# Designing a minibinder against a DUF3224 domain

The target is a DUF3224 domain-containing protein from the Terrabacteria group.

Target sequence: MCVCHTYSRVMTTTTELKLQIGSWDENPYREFDDGRKFTRAEVALADADAGLQASYEGLMFYAADGTSSYVTLMQITGTLDGRSGSFVLTGSGNYDGTTAAGESRIVPGSGTGELAGISGSASSSSTHEDYPVMPLTLQYDLG

Starting minibinder: EYDEDDVLEAAREFPKALDENNEITMEVFKTDEDGDLYIFVMVENQKTGRRRSYWLYAYDLLQ

Here is the predicted structure of the unmutated complex.
């Protein structure tokens, strides 16, 4: 019986975060004559109601029309659903002129404290009306 | 109690005092837990392209 009729149940938890921008600092490091540019963004955020803080780093490509594509690293620290610790998300996204949307995954092995072993993914979709909140939908498992 | 039009005018002048090339690209009024009025602004420097955010309290802007 290596074919086990007993399955481990994978219990995913979905948590909605409302990460409010505390500070944003973004610097171009390459500019093109036609208005395109590369920038590096550093953003600090918090969801005070959830007890979480986030630090975000992004490398951004802006097209001449102001749309963008980017890659990100985000560390989340604090208390997630009653467990203290930290973890890292890596991801990408784009802004199409109206909606900023992205997807990310928890970096394997990045969990600390009571969040050790956390795995999962996150997504975001927001418009200008959400500012200064960057919403984040997190789906995670803790072993 | 602060007049929001006065706050907005002062908030537009704050980044320009730091650098004449600064322009506000977004602004949102909010009230904190104590009832104090503040504004979130995103500022872009039109010469360098640097973008920074500021949280500015009415009582700091209109001393």
């Amino acid at each position: 019986m290596c074919v086990c009729h007993t399955y481990s149940r994978v219990m995913t938890t979905t948590t909605e975060l409302k990460l409010q921008i505390g500070s944003w600092d973004e610097n171009p490091y390459r500019e093109f004559d036609d208005g395109r540019k590369f920038t590096r963004a550093e953003v600090a955020l918090a969801d005070a109601d959830a007890g979480l803080q986030a630090s975000y780093e992004g490398l951004m490509f802006y097209a001449a029309d102001g749309t963008s594509s980017y890659v990100t690293l985000m560390q989340i620290t604090g208390t997630l659903d009653g467990r203290s610790g930290s973890f890292v998300l890596t991801g990408s996204g784009n802004y199409d002129g109206t909606t900023a949307a992205g997807e990310s995954r928890i970096v394997p092995g990045s969990g600390t404290g009571e969040l050790a072993g956390i795995s999962g993914s996150a997504s975001s979709s927001s418009t200008h009306e959400d500012y200064p909140v960057m919403p984040l939908t997190l789906q995670y498992d803790l072993g | 109690e602060y007049d929001e039009d006065d706050v907005l005018e002062a908030a537009r002048e704050f980044p320009k005092a730091l650098d004449e090339n600064n322009e506000i690209t977004m602004e949102v009024f909010k009230t904190d837990e104590d009832g104090d009025l503040y504004i979130f602004v995103m500022v872009e420097n039109q010469k360098t392209g640097r973008r920074r955010s500021y949280w500015l309290y009415a009582y700091d802007l209109l001393q």

All structures and binding effects described here are computed predictions, not experimental observations.

## The binder's third strand and its neighbours

Round 1 tries E27Y/R52A, and the pair is predicted to be helpful. Binder position 27 has no lasting target contact as either glutamate or tyrosine. Arg52 lies against the target's Asp25, whereas alanine only grazes the target's Trp24. The binder's Lys30 picks up a hydrogen bond to the target's Gln20, but the contacts do not clearly explain the gain. Both changes enter the parent sequence.

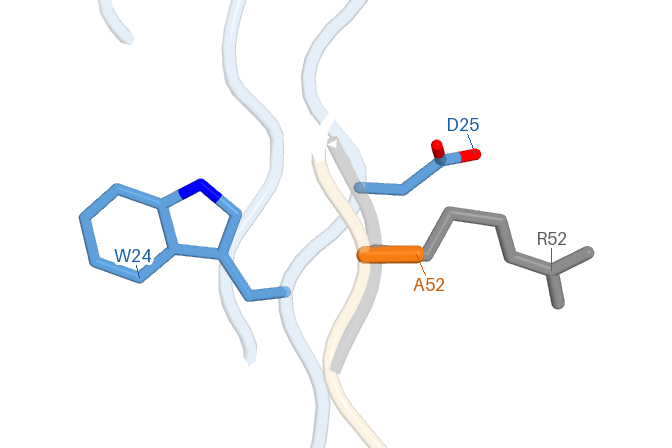
R52A near the target's Trp24 and Asp25, with the old side chain gray, the new one orange and target residues blue. In every panel, a dashed line is a polar contact in that particular model; the description keeps to bonds found in a majority of the models.

In round 2, F40H/R51A gives a large predicted loss, with no reliable placement of the binder. In the parent, Phe40 on the second strand rests against the target's Ile21 and Pro132. The binder's Arg51 pairs backbones and forms a salt bridge with the target's Glu26, and hydrogen-bonds to its Tyr62. Either a more polar ring or the shortened side chain could be responsible.

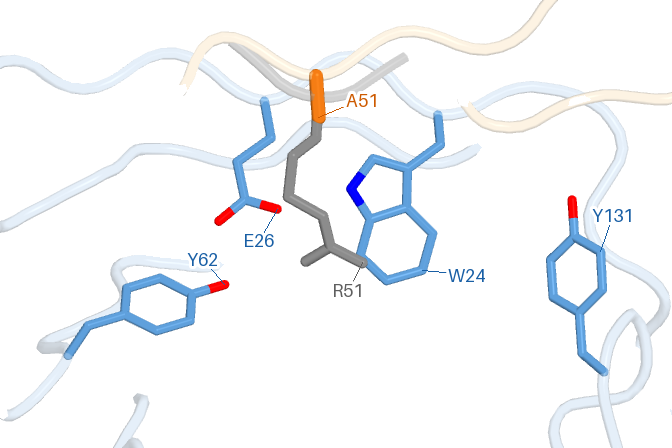
R51A with the target's Trp24, Glu26, Tyr62 and Tyr131.

M26V/R50K, in round 3, is predicted to weaken binding sharply. The binder's Met26 touches the target's Tyr131, and valine loses that contact. Lys50 keeps the positive charge but lies against the target's Asn27 without arginine's salt bridge to its Asp25. The binder also gains contacts with Tyr131 and loses some with Trp24, so the damage may be distributed.

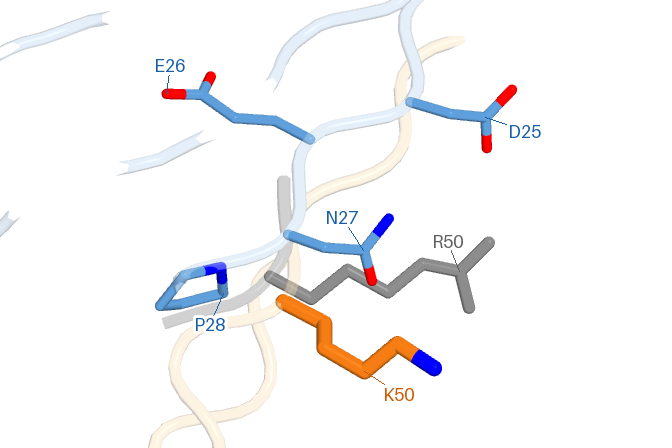
R50K beside the target's Asp25 through Pro28.

Round 4 brings E44H/S53V and a large predicted loss. Binder residue 44 only brushes the target's Lys37 either way. Ser53 pairs backbones with the target's Trp24 and also hydrogen-bonds to that backbone through its hydroxyl. Valine keeps the pairing and touches the target's Ser23 and Trp24, but has no hydroxyl, which may be the cost.

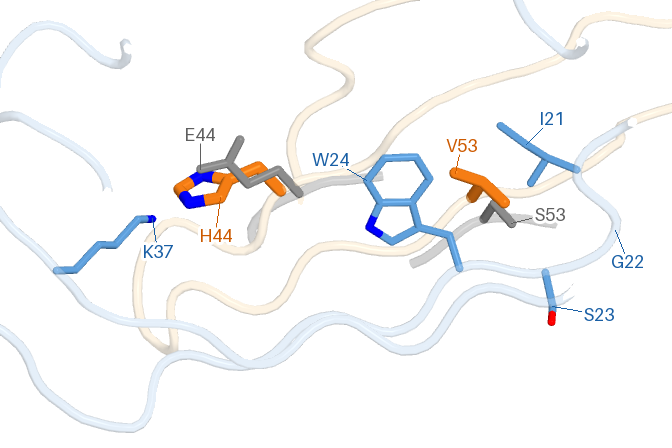
S53V/E44H with the target's Ile21 through Trp24 and Lys37.

F40H/R50E, in round 5, is predicted to be very harmful, and the binding mode becomes uncertain. Histidine again replaces the binder's nonpolar Phe40, while Glu50 puts a negative charge where arginine paired with the target's Asp25. Repulsion is plausible, though this pair cannot isolate it.

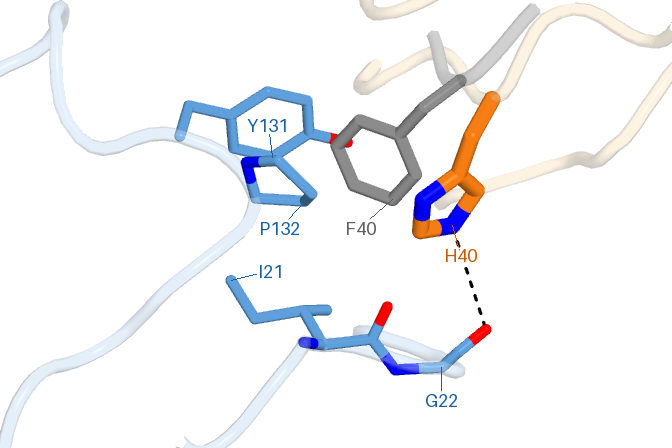
F40H with the target's Ile21, Gly22, Tyr131 and Pro132.

For E44Q/G49S, round 6 returns a large predicted loss. The binder's Gln44 remains marginal to the target's Lys37, while Ser49 makes firmer contact with that lysine than glycine does. New hydrogen bonds appear elsewhere too, so the contacts offer little explanation. Glycine may allow a backbone shape that other residues strain to adopt.

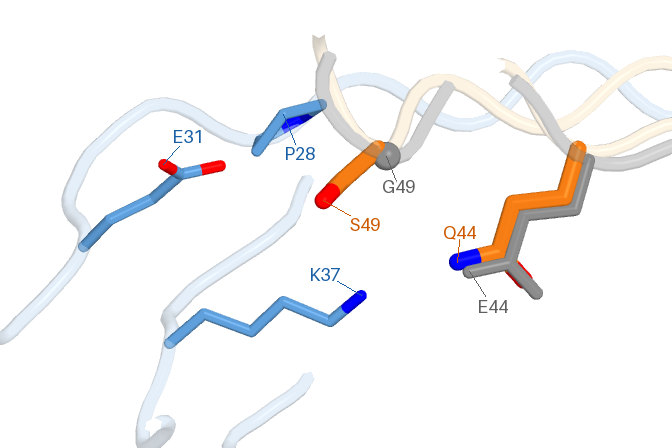
G49S/E44Q near the target's Pro28, Glu31 and Lys37.

## Around the target's Trp24, Tyr131 and Pro132

Round 7 introduces M42F/R51I, which is predicted to strengthen binding. The binder's Met42 touches the target's Trp24, and phenylalanine reaches both Trp24 and Tyr131. Ile51 gives up arginine's salt bridge and its bond to the target's Tyr62, yet keeps the backbone pairing and packing with Glu26. The binder's Tyr38 now meets the target's Pro132, Phe40 reaches Tyr131, and Lys30 trades Gln20 for the backbone of the target's Glu129. Fuller aromatic packing and isoleucine's preference for strands could both contribute. The parent sequence takes both changes.

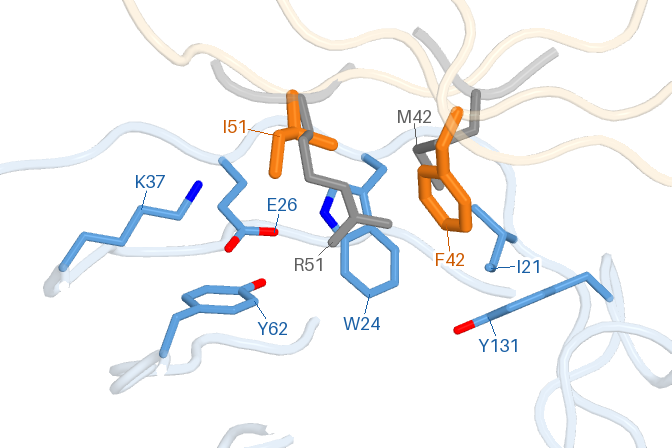
R51I/M42F with target residues including Trp24, Glu26, Tyr62 and Tyr131.

In round 8, Y38F/R50E/A52L is predicted to be very harmful, leaving no dependable complex. The binder loses the hydroxyl of Tyr38, next to the target's Pro132, and gains bulk at 52, near the target's Trp24. The charge reversal at 50, opposite the target's Asp25, is the likeliest suspect.

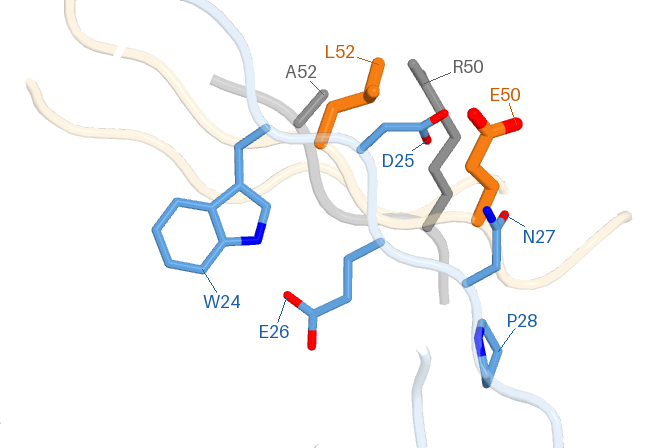
R50E/A52L alongside the target's Trp24 through Pro28.

Y38M/F40V produces a large predicted loss in round 9, again without a trustworthy placement. It removes the binder rings that cover the target's Pro132 and, from position 40, its Ile21 and Tyr131. Both replacements are nonpolar, which suggests that hydrophobicity alone is not enough.

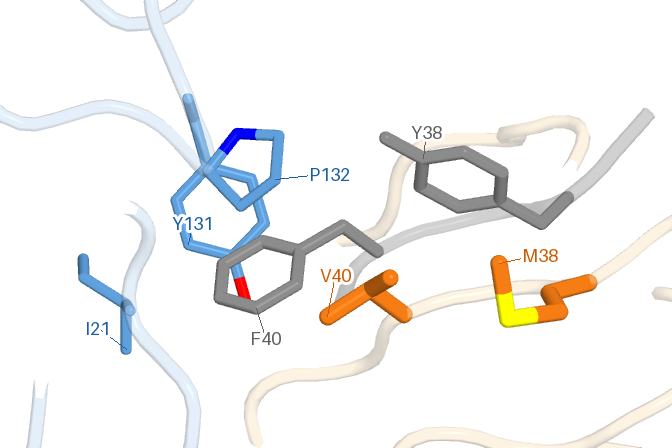
F40V/Y38M facing the target's Ile21, Tyr131 and Pro132.

Round 10 combines Q46K/A52R/W55I for a predicted gain. Binder loop residue 46 has no persistent target contact before or after. The restored Arg52 lies against the target's Asp25 again. Ile55 keeps tryptophan's contact with the target's Pro132 but gives up Gln20 and a hydrogen bond to the backbone of Ile21. The binder's Glu44 also loses a salt bridge with the target's Lys37. Added positive charge may suit this acidic surface, but no single change can be credited. All three join the parent sequence.

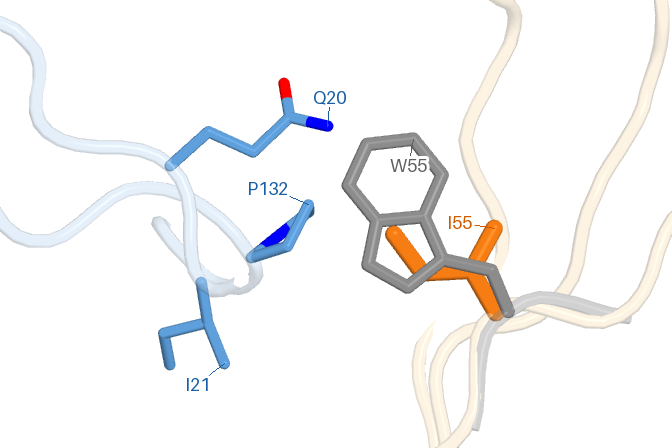
W55I with the target's Gln20, Ile21 and Pro132.

## Across the binder's sheet

I51Q/R52P, in round 11, is predicted to weaken binding greatly, and no convincing complex emerges. The parent's Ile51 pairs with the target's Glu26, and its Arg52 contacts the target's Asp25. Proline lacks a backbone NH and fits poorly within strands, so it may distort the pairing segment.

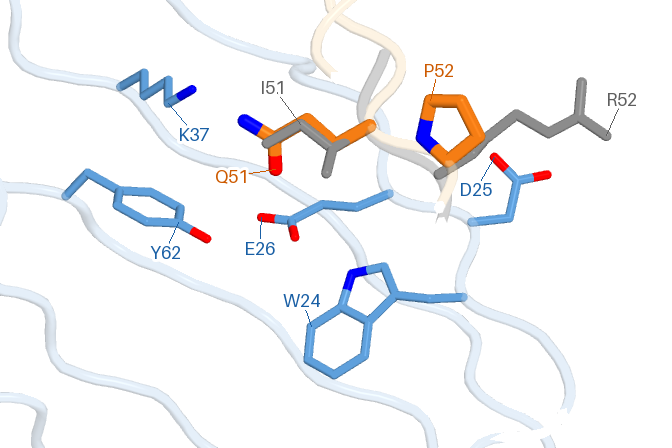
I51Q/R52P laid onto the parent's pose, near the target's Trp24, Asp25 and Glu26.

Round 12 tests F40W/S53V, a large predicted loss. The binder's Trp40 reaches the same target residues as phenylalanine, but its Ile55 loses the target's Pro132, perhaps through crowding. Val53 once more keeps the backbone pairing with the target's Trp24 while forfeiting the hydroxyl's bond.

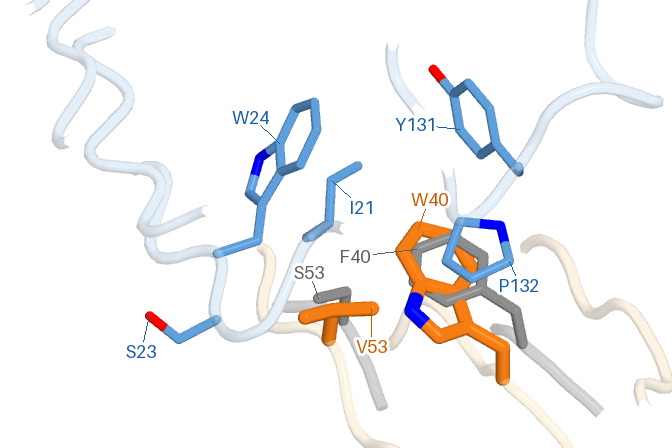
F40W/S53V with the target's Ile21, Ser23, Trp24, Tyr131 and Pro132.

With K30R/F42M/S53F, round 13 is predicted to be very harmful. The binder's Arg30 bonds to the target backbone at Tyr131 as well as Glu129, and Phe53 touches the target's Ile21, Trp24 and Tyr131. But the serine hydroxyl is gone, Met42 holds neither of the aromatic contacts that Phe42 makes, and Ile55 leaves Pro132. The added contacts apparently do not compensate.

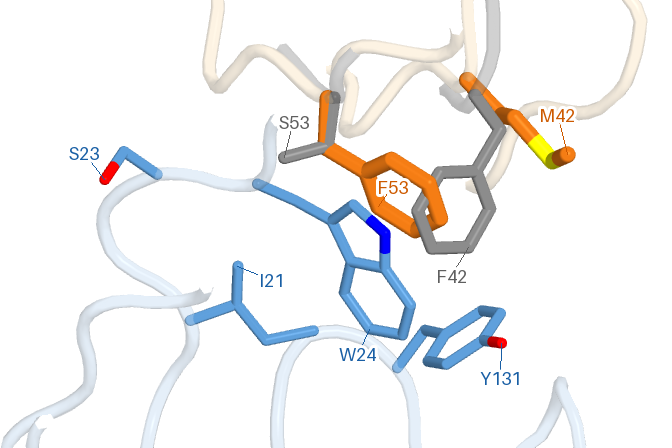
S53F/F42M among the target's Ile21, Ser23, Trp24 and Tyr131.

A large predicted loss follows V28K/G49M in round 14. The binder's Val28 rests on the target's Tyr131, whereas lysine forms a salt bridge with its Glu129. Met49 leans on the target's Pro28, which glycine only skims. Meanwhile the binder's Lys30 loses its bond to Glu129, and Tyr38 and Ile55 both lose Pro132. The new contacts seem to come at the expense of the existing fit.

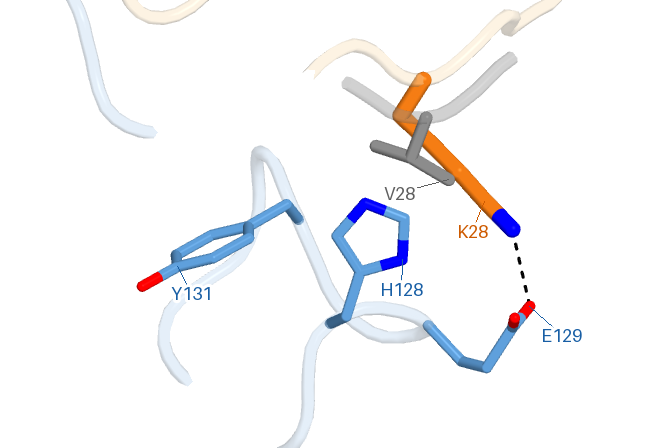
V28K with the target's His128, Glu129 and Tyr131.

Round 15, F40Q/F42I/E44L, is predicted to weaken binding severely, and the binder's position is unresolved. Its Glu44 has only a slight contact with the target's Lys37 to lose. Removing both phenylalanines, which cover the target's Ile21, Trp24, Tyr131 and Pro132, probably matters more.

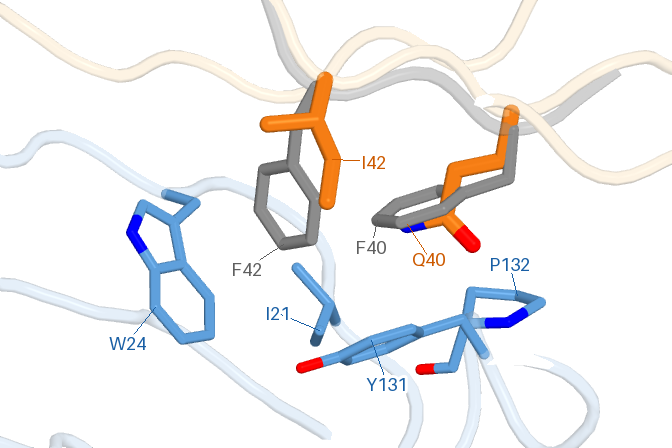
F40Q/F42I laid onto the parent's pose, with the target's Ile21, Trp24, Tyr131 and Pro132.

In round 16, F40E/S53Q yields a large predicted loss and no credible binding mode. Glutamate brings a charge to the nonpolar site of the binder's Phe40. Gln53 can form hydrogen bonds, but may be too long to reproduce serine's bond to the backbone of the target's Trp24.

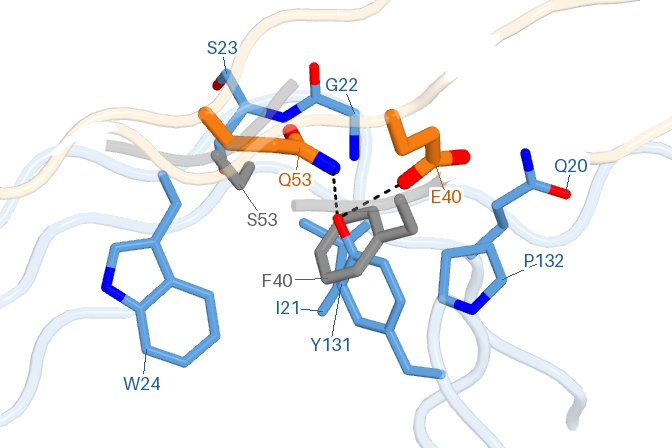
S53Q/F40E with the target's Gln20 through Trp24, Tyr131 and Pro132.

I51W/R52M/S53Y is predicted to be very harmful in round 17, with the complex again poorly defined. The binder segment that runs along the target's Trp24 to Glu26 loses a positive charge and acquires two bulky rings. These may obstruct the close approach that strand pairing requires.

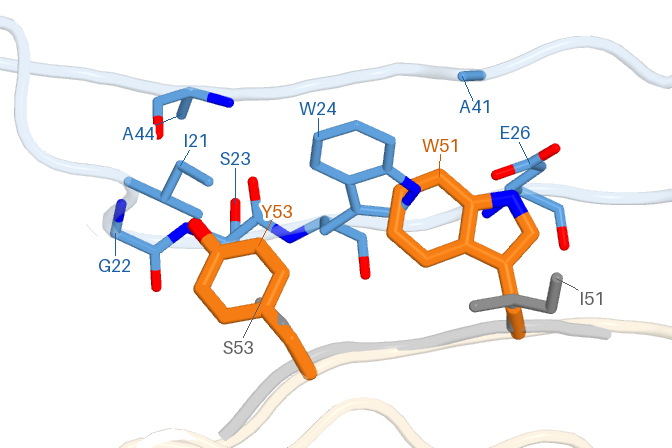
I51W/S53Y laid onto the parent's pose, near the target's Ile21 through Trp24 and Glu26.

## Beside the target's His128

Round 18 tries M26N/E44R/I55L, which is predicted to be harmless, with no clear gain. The binder's Asn26 replaces methionine's packing against the target's His128 and Tyr131 with a hydrogen bond to His128. Arg44 has no lasting target contact, and Leu55 only grazes the target's Gln20 and Pro132. These positions appear to have some latitude, although opposing effects could cancel. The parent sequence stays as it is.

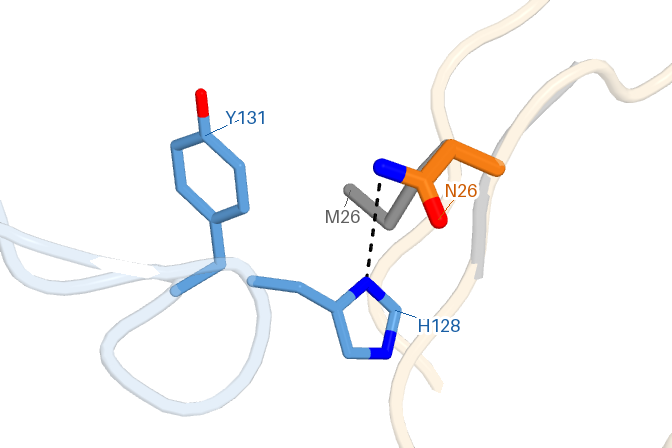
M26N beside the target's His128 and Tyr131.

M26I/R50Y, in round 19, gives a large predicted loss and no reliable placement. Isoleucine alters the shape of the binder side chain against the target's His128 and Tyr131, and Tyr50 cannot form arginine's salt bridge to the target's Asp25. Since asparagine appears tolerated at 26, suspicion falls on 50, though branching at 26 could also hurt.

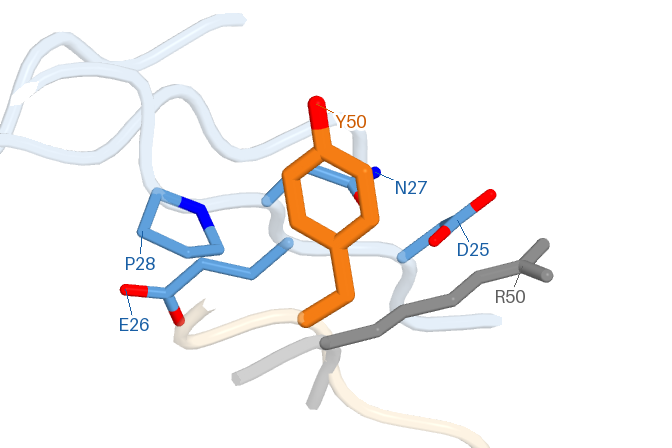
R50Y laid onto the parent's pose, beside the target's Asp25 through Pro28.

## The interface as a whole

The best design is the parent from round 10, which differs from the start by E27Y/M42F/Q46K/R51I/W55I. It shows a large predicted gain over the start, and its interface is modelled with confidence.

Final sequence: EYDEDDVLEAAREFPKALDENNEITMYVFKTDEDGDLYIFVFVENKKTGRIRSYILYAYDLLQ

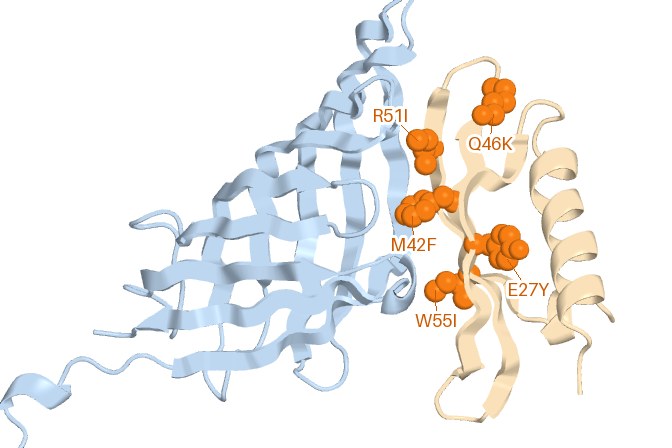
The final complex, with the target pale blue, the binder pale orange and side chains that differ from the start as orange spheres.

The predictions favor a binder strand that pairs with the target's Trp24 and Glu26 through positions 53 and 51. They favor a small hydroxyl side chain at 53 and accept isoleucine at 51, where a salt bridge appears dispensable. Arg50 opposite the target's Asp25 is retained in every improved design, while Arg52 looks less essential.

Beside that strand, the target's Ile21, Trp24, Tyr131 and Pro132 suit phenylalanines at binder positions 40 and 42, bordered by Met26, Val28, Tyr38 and Ile55, with Lys30 reaching the backbone of the target's Glu129.

The predictions argue against replacing the binder's Phe40, Gly49, Arg50 or Ser53, and against putting proline in the pairing strand or an acidic side chain opposite the target's Asp25. Because every change comes in combination, these preferences remain inferences, strongest where different replacements at one position repeatedly accompany a predicted loss.